Scientist: The target is a Paenibacillus protein containing a transcription elongation factor GreA/GreB C-terminal domain.

Its sequence is: MNHSLLLQTSRTQLVKQLLYFDEERNGFLNHYYPGKHPQRKQAEELINRYCTVLEQLLSDYSEEKLCSSVLIGSRLDLRYLADGYIDTYTIVFPAYTDPAEGKISWLSPLGMQLLMAQRNHEYELEVPSGKISVMIDNISFENSGEVDSAV

The starting design, an 89-residue minibinder, is: FSELQELLIETFEEVYNSEDKVSVVFDKLEDKRGNRYEVEIAKDEEYGALVSIMYIDEEKGPSPSVLQGLPLQVILEIVENLEIEIIKN

Structure prediction before any mutation:
Amino acid sequence: MNHSLLLQTSRTQLVKQLLYFDEERNGFLNHYYPGKHPQRKQAEELINRYCTVLEQLLSDYSEEKLCSSVLIGSRLDLRYLADGYIDTYTIVFPAYTDPAEGKISWLSPLGMQLLMAQRNHEYELEVPSGKISVMIDNISFENSGEVDSAV
Amino acid sequence: FSELQELLIETFEEVYNSEDKVSVVFDKLEDKRGNRYEVEIAKDEEYGALVSIMYIDEEKGPSPSVLQGLPLQVILEIVENLEIEIIKN
Repeated sequence: MNHSLLLQTSRTQLVKQLLYFDEERNGFLNHYYPGKHPQRKQAEELINRYCTVLEQLLSDYSEEKLCSSVLIGSRLDLRYLADGYIDTYTIVFPAYTDPAEGKISWLSPLGMQLLMAQRNHEYELEVPSGKISVMIDNISFENSGEVDSAV
Repeated sequence: FSELQELLIETFEEVYNSEDKVSVVFDKLEDKRGNRYEVEIAKDEEYGALVSIMYIDEEKGPSPSVLQGLPLQVILEIVENLEIEIIKN
């Protein structure tokens, strides 16, 4: 598959994400955060910010911009600055979560902190053991951003 | 719901309604690919209860920080989609 086809396939998937959040947002939020769940507003605010980022990306779309920040569907190399160890993750919609394959939901605390993070910037992440310093060494869009089915 | 999903739902309710700091770990879990998992349901003062799932890498051991604190519904879907079951001895 050539780069042009892959880039266009990625664009189509990101457009589908915008449409999904426009049309299915409340169903998605009701499914995962029923009632007055305390994390619901945080997730909704993240969706709003993410959609703004997607609109800006799609308005001047390029492979460089596609790989400059973490999106739903991105694969990333996360480097822990304390010891230099590297983990690789793919950010996905919840229905496609697969811990054995490194596929983490954008709804997870780690996923929420990594979403929209920029390549080669240092971040302090909140984890159960406290705060850790990381850098994102590489981002690629792996076409793993398929939306959840309607709920 | 599967046997595991029913246990997770029941345990979540018990932990959520507990007044004590408790946690319950399900550590004999396997999918059809042979991958091993742990699921923890822990009392949380802010959210009532938090559910975590960890893939158990035989070489590196558990990697819990990635998938901690997911909504119960996400965990139930992971269990369903990956066909995670309790290992019978």

What is the site like?

Colleague: It combines the target's aromatic Tyr32 and Tyr33, a loop running through Pro94, Asp98 and Pro99, and a nonpolar patch around Tyr89 and Ile104. All the structures and changes in binding we discuss are computed, and none has been confirmed by measurement.

Scientist: Take lysine in place of the binder's Gln68, which lies on strand 5 against the target's Pro128. Is that a better binder?

Colleague: No, it is predicted to be far poorer. No reliable bound arrangement emerges, so I can only suggest that a positive charge is poorly tolerated here.

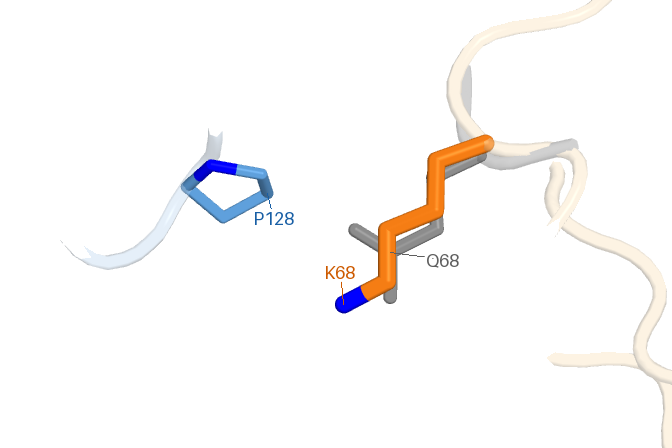
Lysine in place of Gln68 near the target's Pro128, with the old side chain gray, the new one orange and the target's residues blue. Throughout, dashed lines are the polar contacts of just the one model drawn; a bond that most other predictions lack is treated as absent in the text.

Scientist: Is asparagine in place of Gln68 favourable, together with valine in place of Asn35, a strand 3 residue touching the target's Ala100?

Colleague: No, the pair is predicted to be unfavourable. Val35 still meets Ala100, but Asn68 only grazes the target's Pro109 and Pro128, and the binder's Val66 loses the target's Leu110. The shorter amide may lack reach, though either mutation could be responsible.

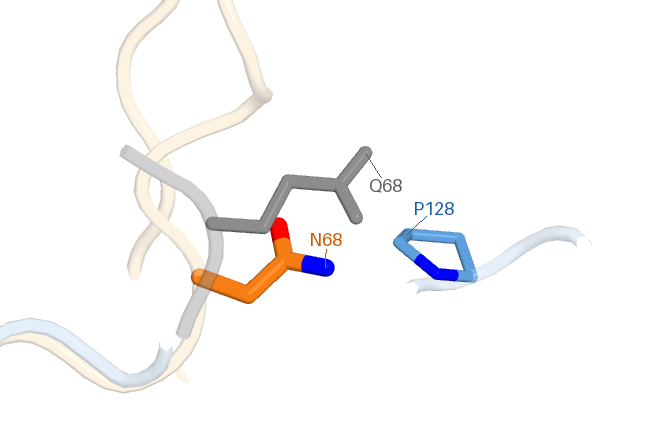
Asparagine in place of Gln68, beside the target's Pro128.

Scientist: The binder's loop residue Arg33 forms a salt bridge with the target's Asp98, and its Tyr55, on strand 4, rests on the target's Pro99 and Ala100. Which way does binding move with glycine in place of Arg33 and valine in place of Tyr55?

Colleague: Sharply downward in the prediction, with no dependable complex. Removing a charge pair and shrinking an aromatic side chain could both hurt, and this mutant cannot separate them.

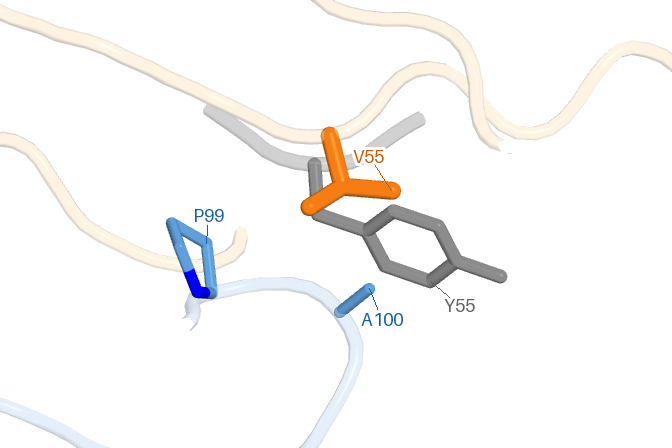
Valine in place of Tyr55, with the target's Pro99 and Ala100.

Scientist: How does tryptophan in place of Tyr55, alone, change binding?

Colleague: It erodes predicted binding. Trp55 still covers the target's Pro99 and Ala100, but the binder's Gln68 leaves the target's Pro128. Perhaps the larger ring nudges the binder out of position.

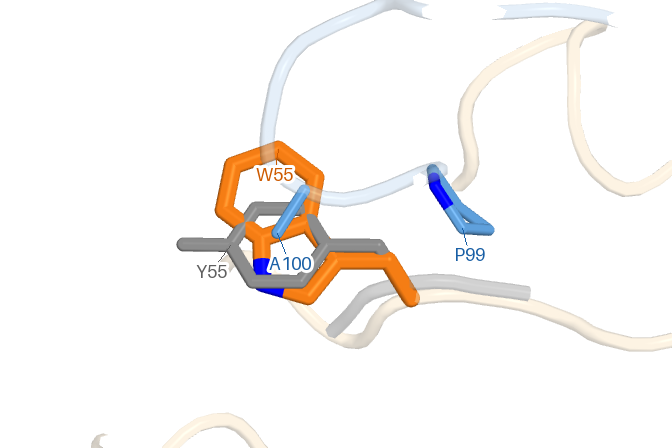
Tryptophan in place of Tyr55, with the target's Pro99 and Ala100.

Scientist: Leu82, on the binder's helix 2, leans on the target's Asp98. With alanine in its place, is the binder stronger or weaker?

Colleague: Much weaker, as modelled, and it has no convincing placement on the target. Alanine suits helices, so the likelier problem is the loss of leucine's nonpolar bulk.

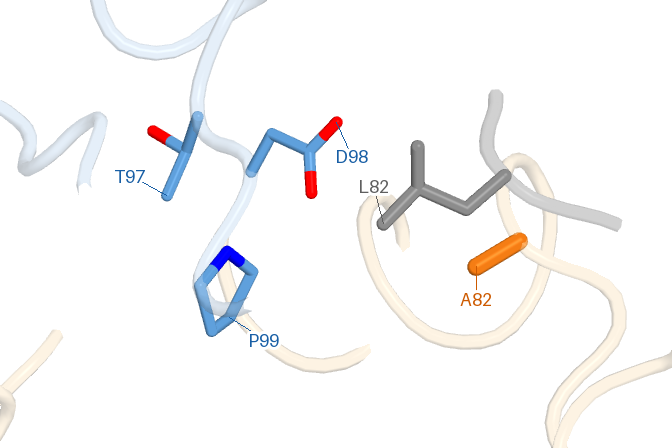
Alanine in place of Leu82, near the target's Thr97, Asp98 and Pro99.

Scientist: Pro62, on the binder's strand 5, has no lasting contact with the target. Does arginine in its place improve affinity?

Colleague: Yes, predicted affinity improves, and this mutant becomes the working design. Arg62 has no steady partner either. The binder's Val66 trades the target's Leu110 for Pro99, its Gln68 gains the target's Pro109, and its Leu67 leaves the target's Pro99 and Ile104. Removing proline may let the strand settle differently, but no direct contact explains the gain.

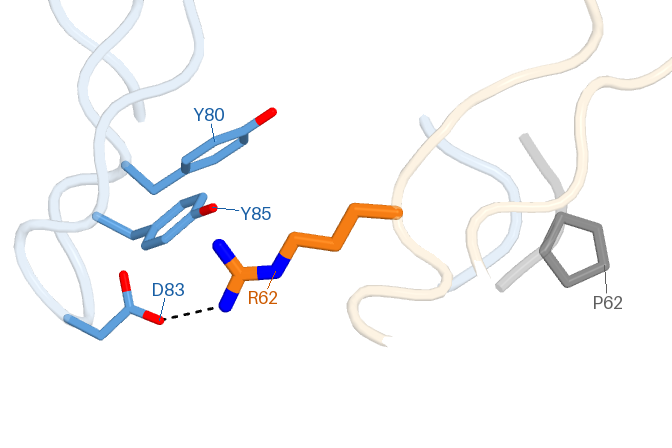
Arginine in place of Pro62, with the old binder laid onto the new pose and the target's Tyr80, Asp83 and Tyr85 drawn.

Scientist: Back at the helix position facing the target's Asp98, does glutamine in place of Leu82 make a better binder than this working design?

Colleague: No, a far poorer one is predicted, without a trustworthy bound structure. Glutamine is roughly leucine's size but polar, which suggests that size alone is insufficient.

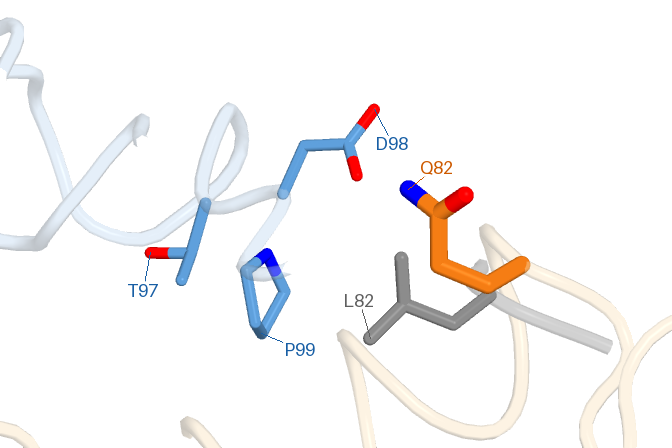
Glutamine in place of Leu82, near the target's Thr97, Asp98 and Pro99.

Scientist: The binder's loop residue Pro71 now sits against the target's Tyr32 and Pro34. Is valine in its place favourable?

Colleague: No, it is computed to be highly unfavourable, and the binder's placement becomes uncertain. Proline restricts the backbone and may hold the turn into helix 2 in a shape that fits the target.

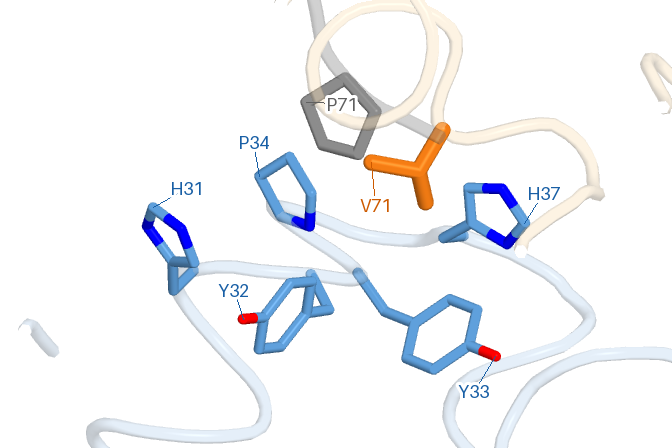
Valine in place of Pro71, with the target's Tyr32, Pro34 and neighbours.

Scientist: Which way does binding move with arginine in place of Lys60, a binder loop residue that just brushes the target's Tyr85 and Asp87?

Colleague: Downward, according to the prediction. Arg60 lies against Tyr85 and hydrogen-bonds to it, while the binder's Gln68 regains the target's Pro128 and its Val66 loses the target's Pro99. These contacts don't clearly explain the decline.

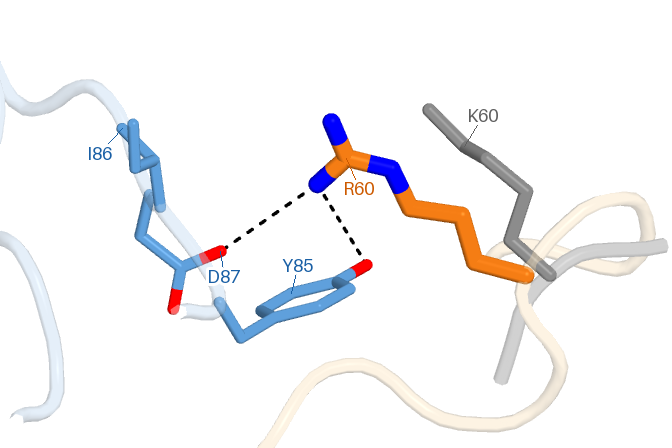
Arginine in place of Lys60, with the old binder laid onto the new pose near the target's Tyr85, Ile86 and Asp87.

Scientist: Leu70, on the binder's strand 5, touches the target's Tyr33. What does methionine in its place do?

Colleague: It greatly boosts predicted binding and joins the working design. Met70 keeps Tyr33 and adds the target's Leu107, probably because its longer, flexible chain can span both. The binder's Leu50, Arg62 and Ser65 also pick up the target's Pro38, Tyr80 and Pro109, respectively, although its Asn35 and Leu82 ease away from the target's Ala100 and Asp98.

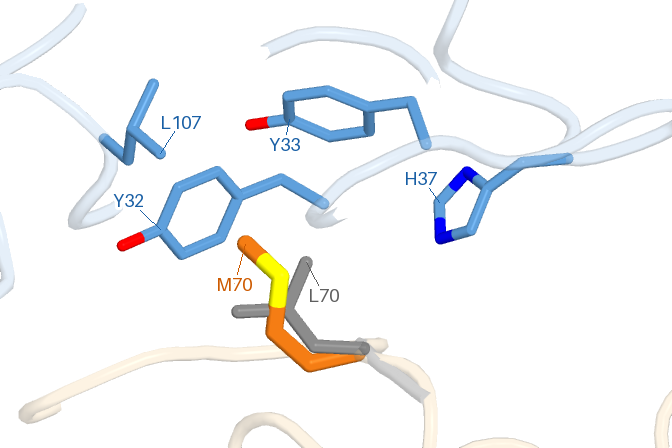
Methionine in place of Leu70, among the target's Tyr32, Tyr33, His37 and Leu107.

Scientist: The binder's Arg33 now pairs with both Asp98 and Glu101 of the target. Is the binder stronger or weaker with tryptophan in its place?

Colleague: Weaker, by prediction. Trp33 finds no stable contact with the target, and a bulky neutral ring presumably suits this acidic spot poorly.

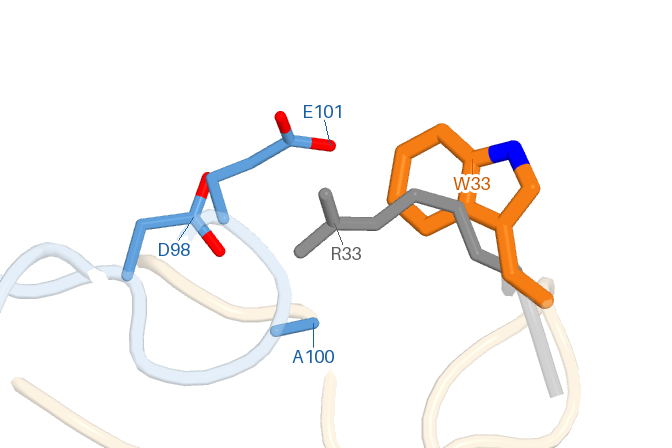
Tryptophan in place of Arg33, near the target's Asp98, Ala100 and Glu101.

Scientist: Does affinity improve with isoleucine in place of Pro71, in the binder loop against the target's Tyr32 and Pro34?

Colleague: No, predicted affinity drops steeply, and no reliable complex appears. Isoleucine and valine are both nonpolar, so their shared result points to proline's shape as what matters.

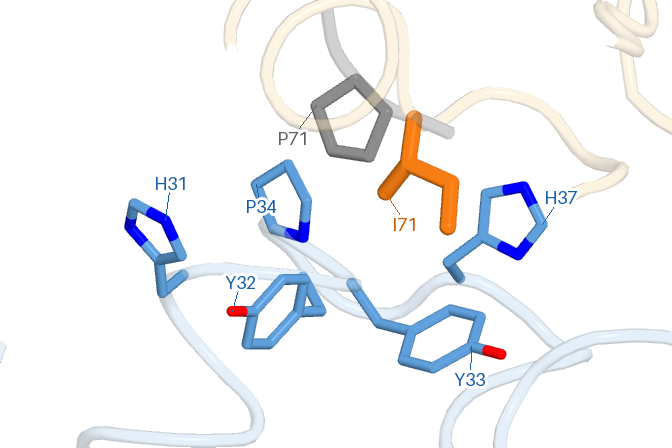
Isoleucine in place of Pro71, with the target's Tyr32, Pro34 and neighbours.

Scientist: The binder's Pro64, on strand 5, touches the target's Tyr89, and its Ile78, on helix 2, skims the target's Pro94. Do leucine in place of Pro64 and glutamine in place of Ile78 make a better binder?

Colleague: Yes, it is predicted to be better, and both mutations enter the working design. Leu64 contacts the target's Tyr89 and Ile104, and Gln78 hydrogen-bonds to the backbone of Pro94. The binder's Tyr37 gains the target's Pro99, while its Arg62 leaves the target's Tyr80 and Asp83 for a salt bridge with Asp87. Fuller nonpolar packing and the hydrogen bond may both help, but neither mutation can be credited alone.

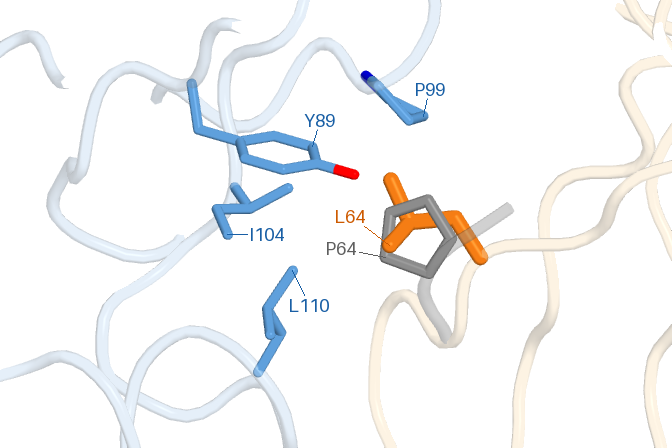
Leucine in place of Pro64, among the target's Tyr89, Pro99, Ile104 and Leu110.

Scientist: Besides that salt bridge, Arg62 lies along the target's Tyr85. Is tyrosine in place of Arg62 favourable?

Colleague: It is predicted to be neutral, so arginine stays. Tyr62 hydrogen-bonds to the target's Tyr89 instead. One interaction may offset the other, or the main benefit here may be the absence of proline.

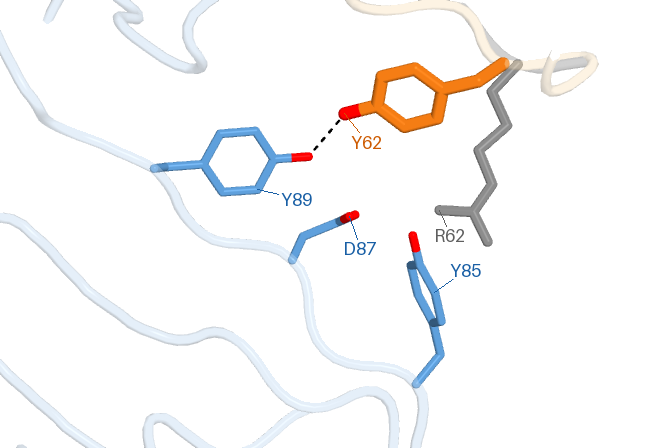
Tyrosine in place of Arg62, with the target's Tyr85, Asp87 and Tyr89.

Scientist: The binder's loop residue Glu46 grazes the target's Lys36, and its Glu77, on helix 2, hydrogen-bonds to the target's His31. Where does binding go with aspartate in place of Glu46 and glutamine in place of Glu77?

Colleague: Predicted binding stays about flat, and neither is kept. Asp46 remains at the edge of Lys36, and Gln77 has no steady partner. The bond to His31 therefore looks dispensable, unless the mutations offset each other.

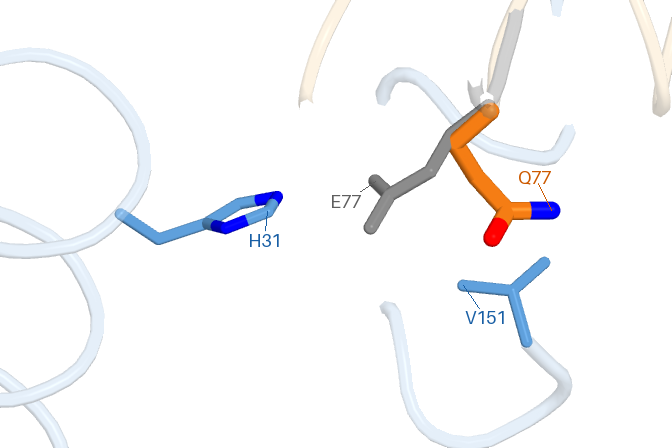
Glutamine in place of Glu77, with the target's His31 and Val151.

Scientist: The binder's Leu82 now only brushes the target's Thr97, Asp98 and Pro99. Is a mutant with glycine in its place stronger or weaker?

Colleague: Far weaker, as computed. Gly82 makes no lasting contact, and the interface shifts. The binder's Arg33, Leu50 and Leu67 lose the target's Glu101, Pro38 and Leu107, respectively, while its Tyr47, Leu64 and Val74 gain the target's His37 backbone, Pro99 and Pro34. Taken with alanine and glutamine, this suggests that leucine supports the binder's own fold or positions helix 2.

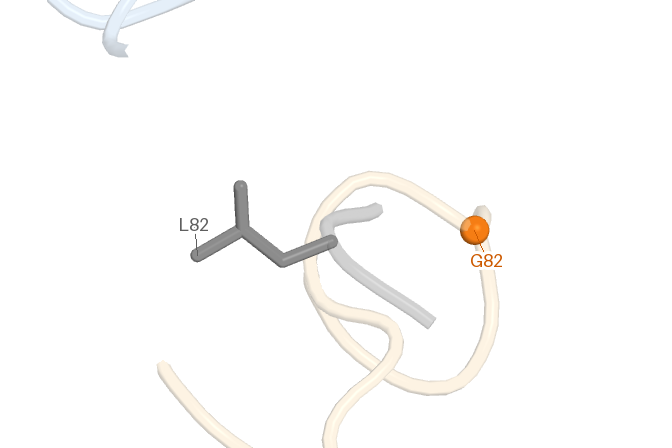
Glycine in place of Leu82, with the old binder laid onto the new pose and no target residue close enough to draw.

Scientist: Does affinity improve with methionine in place of Gln78, the binder residue bonded to the target's Pro94 backbone?

Colleague: No, expected affinity is steady, and glutamine remains. Met78 rests against the target's Pro94 and Thr97, so packing may make up for the hydrogen bond.

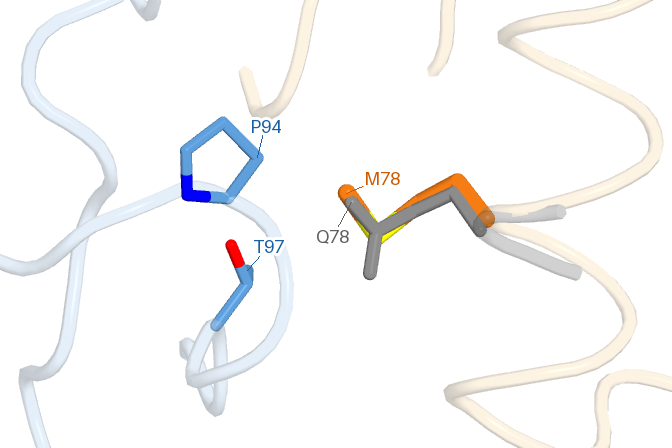
Methionine in place of Gln78, beside the target's Pro94 and Thr97.

Scientist: On the binder's strand 5, Val66 touches the target's Pro99, and Met70 spans the target's Tyr33 and Leu107. How do threonine in place of Val66 and tyrosine in place of Met70 change binding?

Colleague: They leave modelled binding much as it is, and the working design stands. Thr66 meets the target's Thr97 and Pro99. Tyr70 lies against the target's Tyr32 and Tyr33, hydrogen-bonding to Tyr33 and the Leu107 backbone. The binder's Gln78 gains a hydrogen bond to Thr97, while its Leu67 loses Leu107. The added bonds may only repay the cost of taking polar groups out of water.

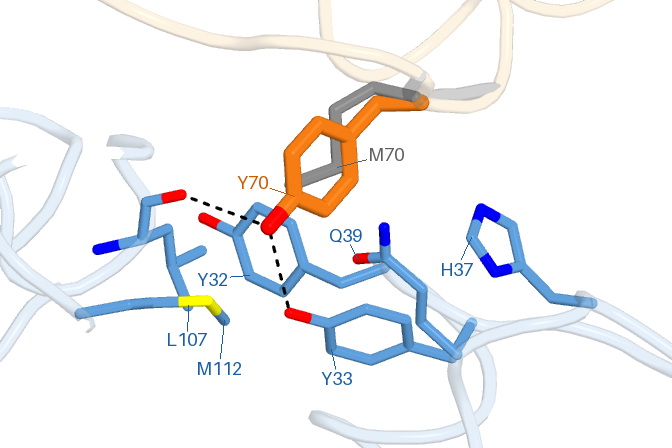
Tyrosine in place of Met70, with the target's Tyr32, Tyr33, Leu107 and neighbours.

Scientist: Is the binder stronger or weaker with lysine in place of Arg33, the partner of the target's Asp98 and Glu101?

Colleague: Neither, since predicted binding is comparable, and arginine is retained. Lys33 holds no steady contact, so those salt bridges seem unnecessary. As tryptophan fares worse, a flexible positive side chain near the acids may be enough.

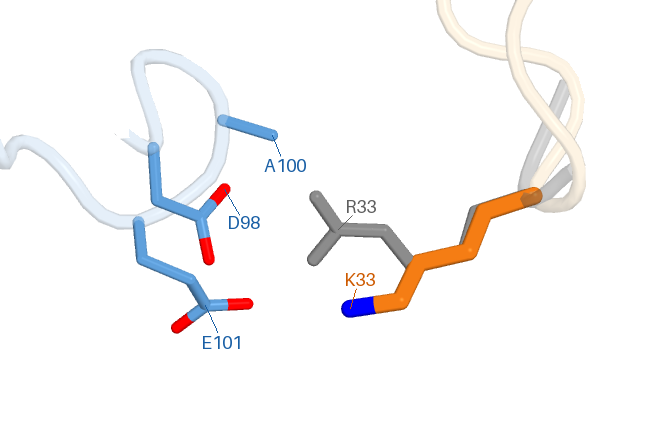
Lysine in place of Arg33, near the target's Asp98, Ala100 and Glu101.

Scientist: Which design is best overall?

Colleague: The one with arginine in place of Pro62, leucine in place of Pro64, methionine in place of Leu70 and glutamine in place of Ile78. It is predicted to bind far better than the start, with a confidently modelled interface.

Its sequence is: FSELQELLIETFEEVYNSEDKVSVVFDKLEDKRGNRYEVEIAKDEEYGALVSIMYIDEEKGRSLSVLQGMPLQVILEQVENLEIEIIKN

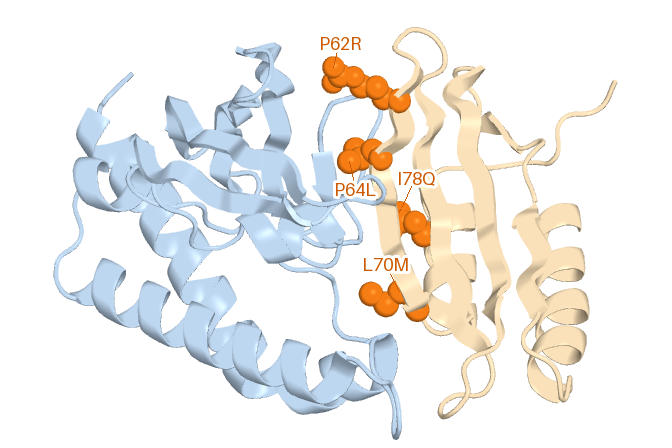
The whole final complex, with the target pale blue, the binder pale orange and the side chains that differ from the start as orange spheres.

Scientist: What does this target want from a binder?

Colleague: The predictions favour a strand 5 that lays nonpolar side chains across the site. The clearest gain comes from the binder's Met70 reaching the target's Tyr33 and Leu107, though tyrosine there is comparable when paired with Thr66. The binder's Leu64, on the target's Tyr89 and Ile104, is favoured together with Gln78, for which methionine also serves. Binder position 62 takes arginine or tyrosine in preference to proline, and position 33 suits a positive side chain.

They also favour keeping the binder's Pro71 against the target's Tyr32 and Pro34, its Tyr55 over the target's Pro99 and Ala100, and its Leu82, however little that residue touches. In the binder, they argue against valine or isoleucine at 71, small or polar residues at 82, lysine at 68, arginine at 60 and tryptophan at 33 or 55. An extra hydrogen bond alone is no assurance of better predicted binding.